Engineer: Which surface of the target does this nanobody cover? The target is an FeS cluster biogenesis domain-containing protein from Paenibacillus larvae.

Target sequence: MHLTITEAAERILSPLLQEPSTWLKLVYDIEGCGCAVDGVPTLWLVNECKPTDKIARGSSFDVLYNPKQEIFFEEDIKIDYSKDSKAFTLSSPNQIYSVSINLVNKKHIQN

Starting nanobody: EVQLVESGGGLVQAGGSLRLSCVASGITIDNDPMAWYRQPPGNERDWVATIINGLTFYADSVKGRFTVSRDNAKNTLYLQMNSLEPEDTATYYCWDIDEPIWGQGTLVTVSS

Backbone model:
């Protein structure tokens, strides 16, 4: 998986990711729909890199993902921030996966 | 011209509270990703807090003591600082995704 983060998205995310023991994780979240095939892409801010996580190539940050979820994405994907929609977006050269992906703070869940 | 103007700094005793304001002109800050940074004397600028779409994120050093908020009607970003410590002494700057340069900031001095 090759993941690009645009300058606009990087300006927002970079300071959050400079904190100790902090990673960005791309997640295909199925809890919102209750269907196996109808998940939504989400960005998580997490306190740990799990042994089962892999690191996407091609960005200035280490972006974690679960290899079991890689099948939901193309090889080349991009995270951008849209000022017009005031949201992070996820796309490839061929399609837009989401025009509004959530950034979720998971750091406090792991006391 | 786009401007972000910080105010509300001053001298305060340790354990005290202060509220900083950042008034924007030339842009509407309405749900823009915005942040507070601080530069301690003789040190680099450090990230303090970020607000994105109503979600808030804090540096570990200020979590639980500082609260970032925004009033879109006044085009103003706030930083409520409680339980201040001498280590919080710095010049505080606000940041908006559209603002390419840093302003003058507002100085906060926390005495012991």
């Amino acid at each position: 998986m090759h993941l690009t983060i645009t300058e606009a998205a990087e300006r927002i995310l970079s300071p959050l990711l400079q904190e100790p023991s902090t990673w960005l994780k791309l997640v295909y979240d199925i809890e919102g729909c209750g269907c196996a095939v109808d998940g939504v892409p989400t960005l998580w801010l997490v306190n740990e890199c799990k042994p089962t996580d892999k690191i996407a190539r091609g960005s200035s940050f280490d972006v974690l993902y679960n290899p079991k979820q890689e099948i939901f994405f193309e090889e080349d994907i991009k995270i951008d921030y849209s000022k017009d929609s005031k949201a992070f977006t996820l796309s490839s050269p061929n399609q837009i996966y989401s025009v509004s992906i959530n950034l979720v703070n998971k750091k406090h869940i792991q006391n | 011209e786009v401007q972000l103007v910080e105010s509300g700094g001053g001298l305060v005793q340790a354990g005290g509270s202060l509220r900083l304001s950042c008034v924007a002109s030339g842009i509407t800050i309405d749900n823009d990703p915005m942040a507070w940074y601080r530069q301690p004397p003789g040190n680099e600028r450090d990230w303090v807090a970020t607000i994105i779409n109503g979600l808030t994120f804090y540096a570990d050093s200020v979590k639980g003591r500082f609260t970032v908020s925004r009033d879109n009607a006044k085009n103003t970003l706030y930083l409520q600082m409680n339980s201040l410590e001498p280590e919080d002494t710095a010049t505080y700057y606000c940041w908006d995704i559209d603002e390419p340069i840093w302003g003058q900031g507002t100085l906060v001095t926390v005495s012991s």

Analyst: It covers a helix bearing R11, I12, P15 and L16, and neighboring strand residues including L45, Y81 and L103. The charged target residues E19, K83, K86 and K107 border this largely hydrophobic patch. Numbering is sequential along each chain, not an antibody scheme. All structures and binding outcomes here are predictions, with no measured affinities behind them.

Engineer: In the binder's CDR2, A59 just grazes the target's E19. What does A59E do?

Analyst: It is predicted to weaken binding. The new glutamate sits close to E19, so repulsion between the two acids is the likely cause.

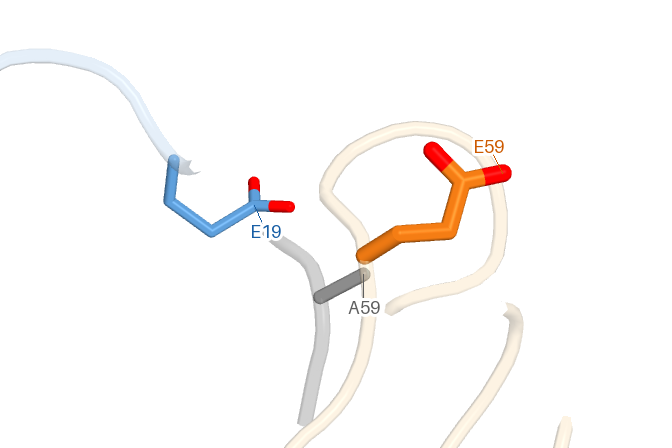
A59E beside target E19, with the old side chain gray, the new one orange and target residues blue. Each close-up shows one of several predicted models, with close polar atoms joined by dashes; some don't hold up in repeat predictions, and the text doesn't count them.

Engineer: T28 in CDR1 has no consistent contact with the target. How does T28I fare?

Analyst: The calculation sees little difference. Isoleucine only brushes the target's K86, probably burying too little surface to matter.

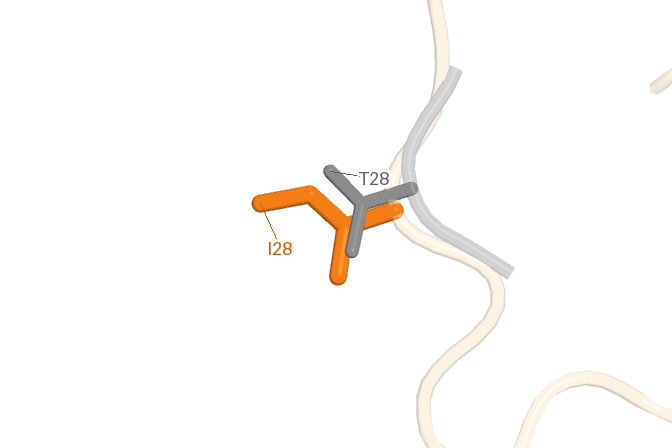
T28I, with no target residue near enough to draw.

Engineer: And T56F, where the CDR2 threonine lightly touches the target's N105?

Analyst: That is computed to be unfavorable. The ring finds no lasting partner. Binder D98 gains a salt bridge to K86, but D30 loses its backbone hydrogen bond to that lysine, T50 leaves L16, and W95 leaves R11. The bulk may shift how the nanobody sits.

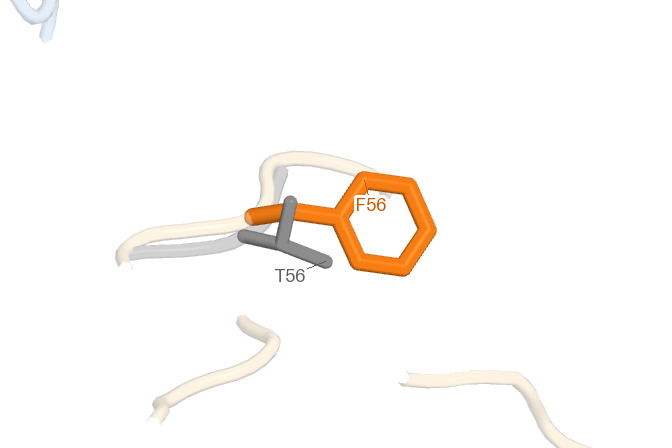
T56F, with no target residue within drawing range.

Engineer: Next door, F57 rests against target L16, L45, L103 and N105. What about F57Y?

Analyst: Predicted binding is about the same. Tyrosine keeps those contacts and adds a hydrogen bond to the L103 backbone, whose benefit may be offset by the cost of taking the hydroxyl out of water.

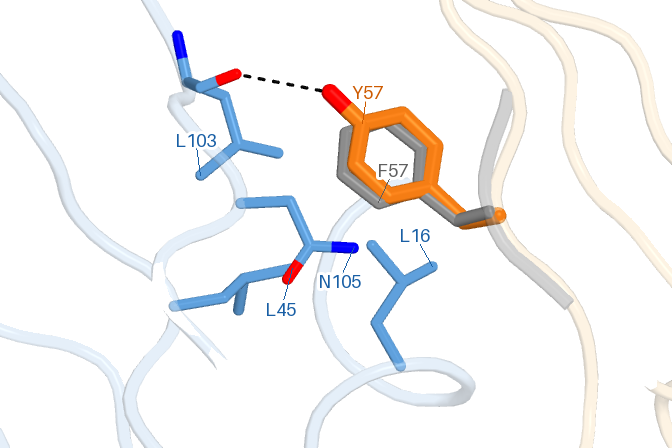
F57Y among target L16, L45, L103 and N105.

Engineer: P33 in CDR1 lies against the target's I12 and Y81. What happens with P33M?

Analyst: It is strongly disfavored by the calculation. The nanobody can no longer be placed reliably, so there are no new contacts to interpret. Methionine may simply be too long for the space.

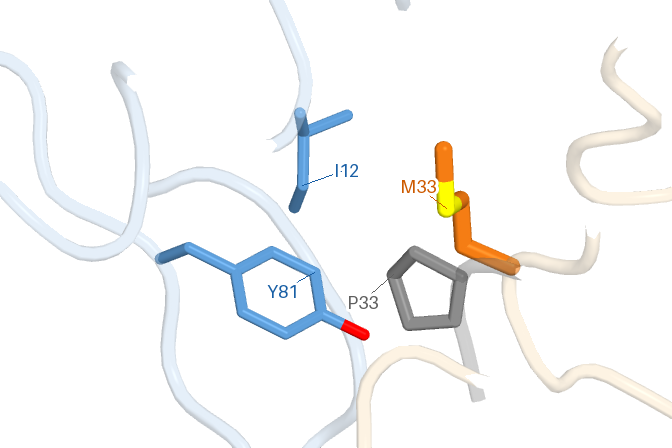
P33M with target I12 and Y81.

Engineer: Take N53Q/L55Q/D98A. In CDR2, N53 hydrogen-bonds to the target's K86 backbone and L55 skims L103. In CDR3, D98 lies against K83 and forms a salt bridge with it.

Analyst: The combination is predicted to strengthen binding and becomes the running best. Both glutamines hydrogen-bond to the L103 backbone, and Q55 also to that of N105. A98 meets Y81 as I97 leaves it, E99 takes over the K83 salt bridge, and P100 settles against R11. Long amides plausibly suit the target's exposed backbone, but no substitution can be credited alone.

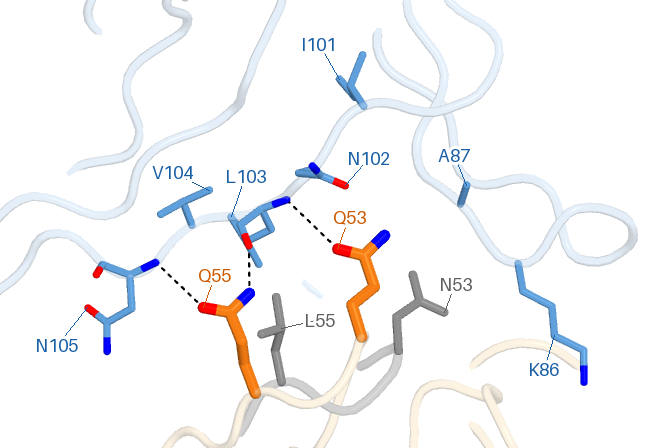
N53Q/L55Q near target K86, A87 and I101 through N105.

Engineer: On that new background, what does D32Y do? This CDR1 aspartate has a salt bridge to the target's K86.

Analyst: The calculation disfavors it. Tyrosine leans on K83 and K86, but that contact apparently cannot replace the charge pair.

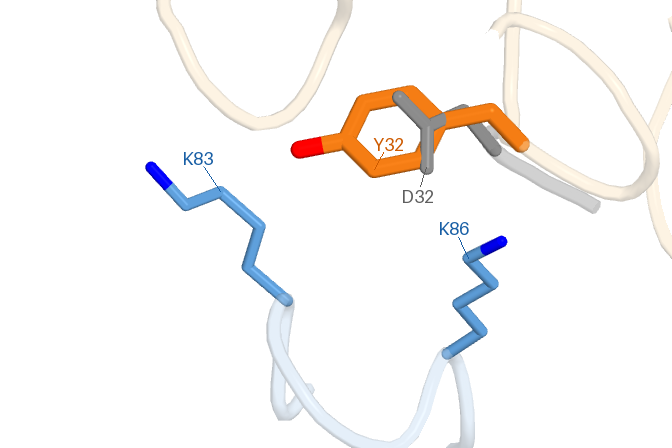
D32Y with target K83 and K86.

Engineer: I52 in CDR2 now contacts the target's I12 and F88. How about I52Q?

Analyst: It is computed to be favorable and joins the running best. Q52 keeps only the F88 contact, which hardly explains a gain, but its neighbors rearrange. Q53 hydrogen-bonds to the K86 backbone, T56 makes a backbone hydrogen bond with N105, and Q55 gives up its bond to L103 while contacting V104. The loop as a whole may be better seated.

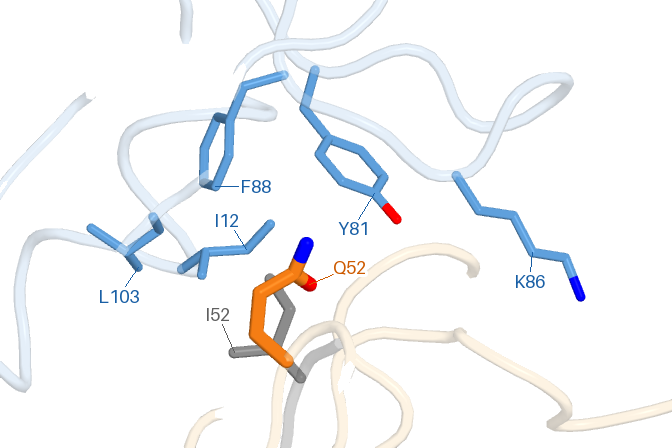
I52Q amid target I12, Y81, K86, F88 and L103.

Engineer: D30 in CDR1 makes a backbone hydrogen bond with the target's K86. What comes of D30E?

Analyst: It is computed to be roughly neutral. The same bond remains, and a main-chain interaction would be expected to care little about side-chain length.

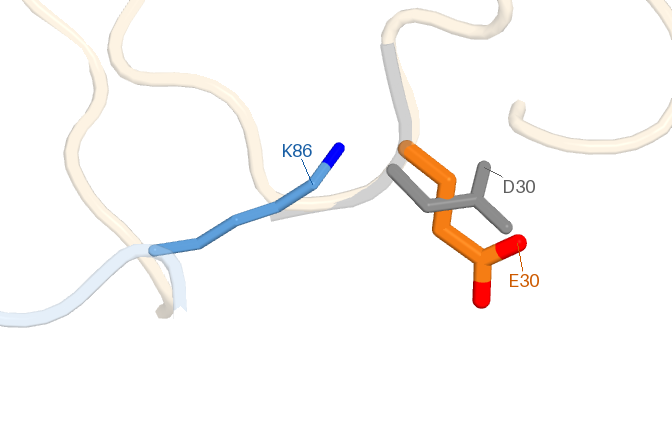
D30E next to target K86.

Engineer: What about T28N, with the threonine now at the fringe of the target's K86?

Analyst: Predicted binding hardly moves, so the threonine stays. N28 makes a backbone hydrogen bond with K86, perhaps too exposed to be worth much.

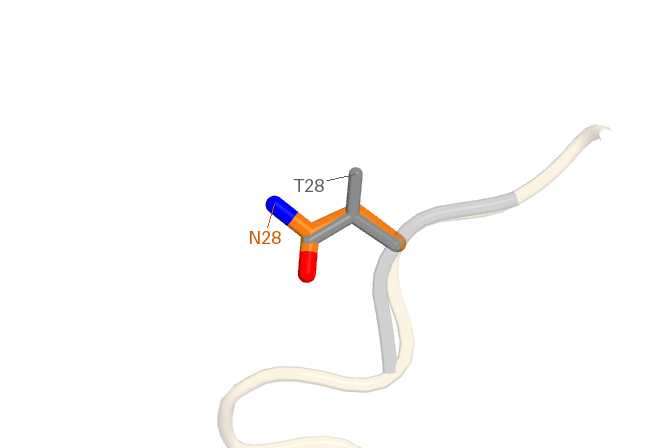
T28N, with no target residue close enough to show.

Engineer: Consider P33K/Q52N/T56D. P33 contacts target I12 and Y81, Q52 touches F88, and T56 has its backbone bond with N105.

Analyst: This variant is predicted to weaken binding sharply, and no dependable binding arrangement emerges. A long, charged lysine at 33 is a suspect, given the methionine result, but the other two substitutions could contribute.

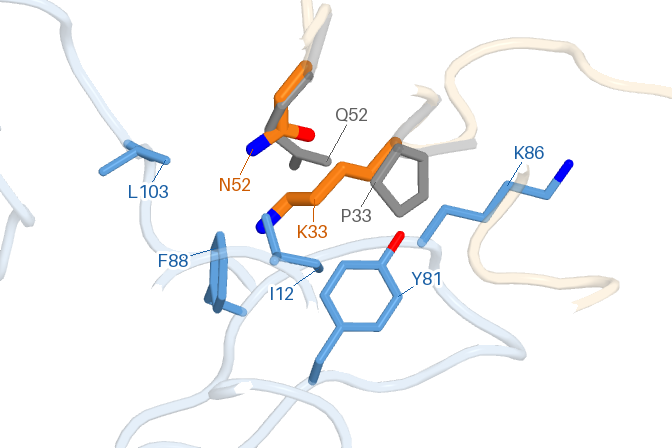
P33K/Q52N laid onto the earlier design's pose, with target I12, Y81, K86, F88 and L103.

Engineer: In CDR3, I97 contacts target R11 and I12 and has a backbone hydrogen bond with R11. A98 grazes R11, Y81 and K83, and E99 pairs with K83. How does I97V/A98N/E99Y compare?

Analyst: The calculation rates it level with the running best, which stands. V97 retains only I12, Y99 has no stable partner, and W95 loses R11. N98 lies against K83 and makes a backbone hydrogen bond with it, which may compensate, though the individual effects cannot be separated.

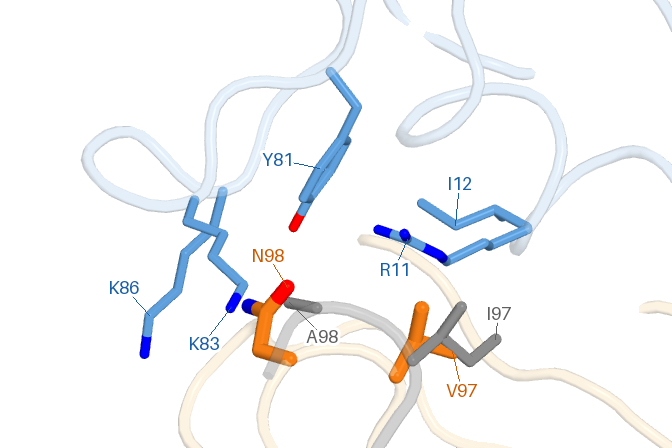
I97V/A98N near target R11, I12, Y81, K83 and K86.

Engineer: Back to D32 and its salt bridge with the target's K86. What does D32E do?

Analyst: It is favored by the calculation and is carried forward. The salt bridge persists, and the extra methylene may let the carboxylate meet the lysine with less strain. Together with the tyrosine result, this suggests that the position needs negative charge.

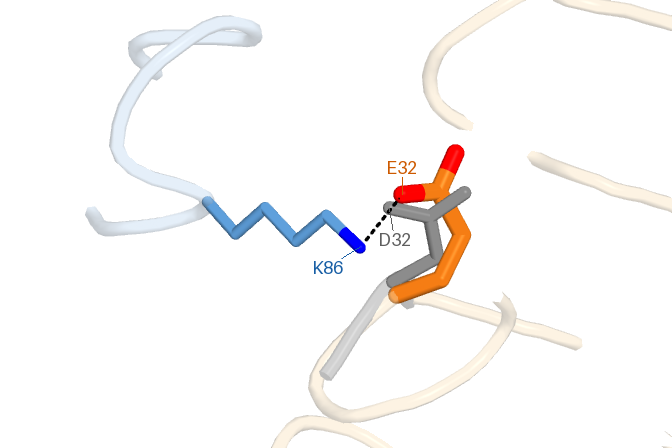
D32E with target K86.

Engineer: And F57V, replacing the ring that spans target L16, L45, L103 and N105?

Analyst: That is computed to be highly unfavorable. Valine reaches L16 and L45 but neither L103 nor N105. Binder T50 gains contact with L16, while N31 loses K86. Since tyrosine is tolerated, the site probably needs a side chain large enough to cover the whole patch.

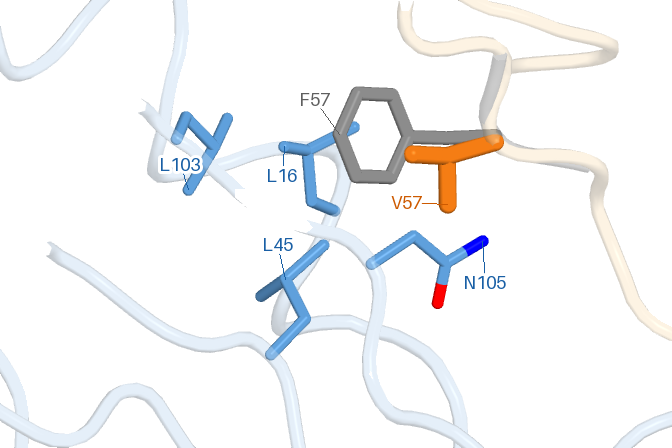
F57V among target L16, L45, L103 and N105.

Engineer: What does P33A do to the proline's fit against target I12 and Y81?

Analyst: Predicted binding is essentially unchanged, and proline is retained. Alanine keeps I12 and loses Y81. With methionine disfavored, small size seems to matter more than the proline ring itself.

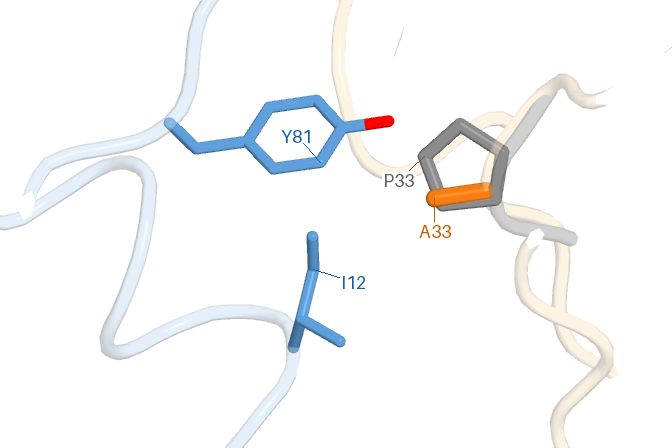
P33A beside target I12 and Y81.

Engineer: With E32 in place, D30 still has its backbone bond to the target's K86. How does D30E fare here?

Analyst: It is again computed to be about neutral. The bond survives, suggesting that either acid serves, and D30 stays.

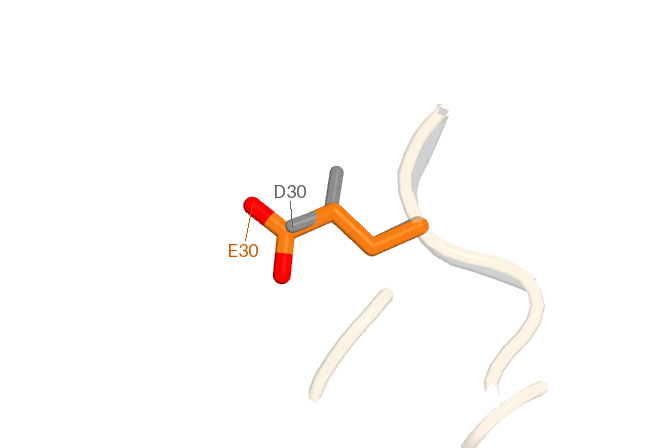
D30E, with no target residue near enough to appear.

Engineer: Which design is best overall?

Analyst: The one carrying D32E/I52Q/N53Q/L55Q/D98A. It is predicted to bind far more strongly than the starting nanobody, and its interface is modelled with confidence.

Final nanobody: EVQLVESGGGLVQAGGSLRLSCVASGITIDNEPMAWYRQPPGNERDWVATIQQGQTFYADSVKGRFTVSRDNAKNTLYLQMNSLEPEDTATYYCWDIAEPIWGQGTLVTVSS

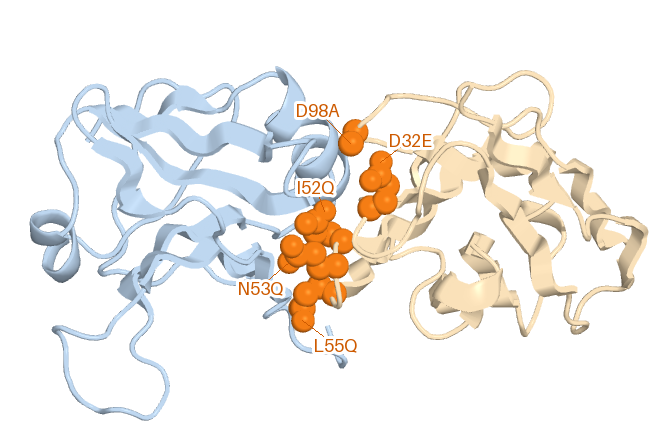
The whole final complex, with the target pale blue, the binder pale orange and side chains that differ from the start as orange spheres.

Engineer: So what does this target want from a binder?

Analyst: The predictions favor an aromatic ring at binder position 57 across target L16, L45, L103 and N105, a small residue at 33 against I12, and an acid at 32, preferably glutamate, paired with K86. They favor glutamine at 52 beside F88. Glutamines at 53 and 55 hydrogen-bond to the target backbone, though they are supported only as a group with A98.

Binder W47 covers P15, L16 and E19, and D60 pairs with K107, but neither is varied. CDR3 contacts R11, I12 and K83 and tolerates some change, as do positions 28 and 30. The calculation argues against a long side chain at 33, shrinking 57 to valine, trading the acid at 32 for tyrosine, phenylalanine at 56, and an acid at 59 beside the target's E19.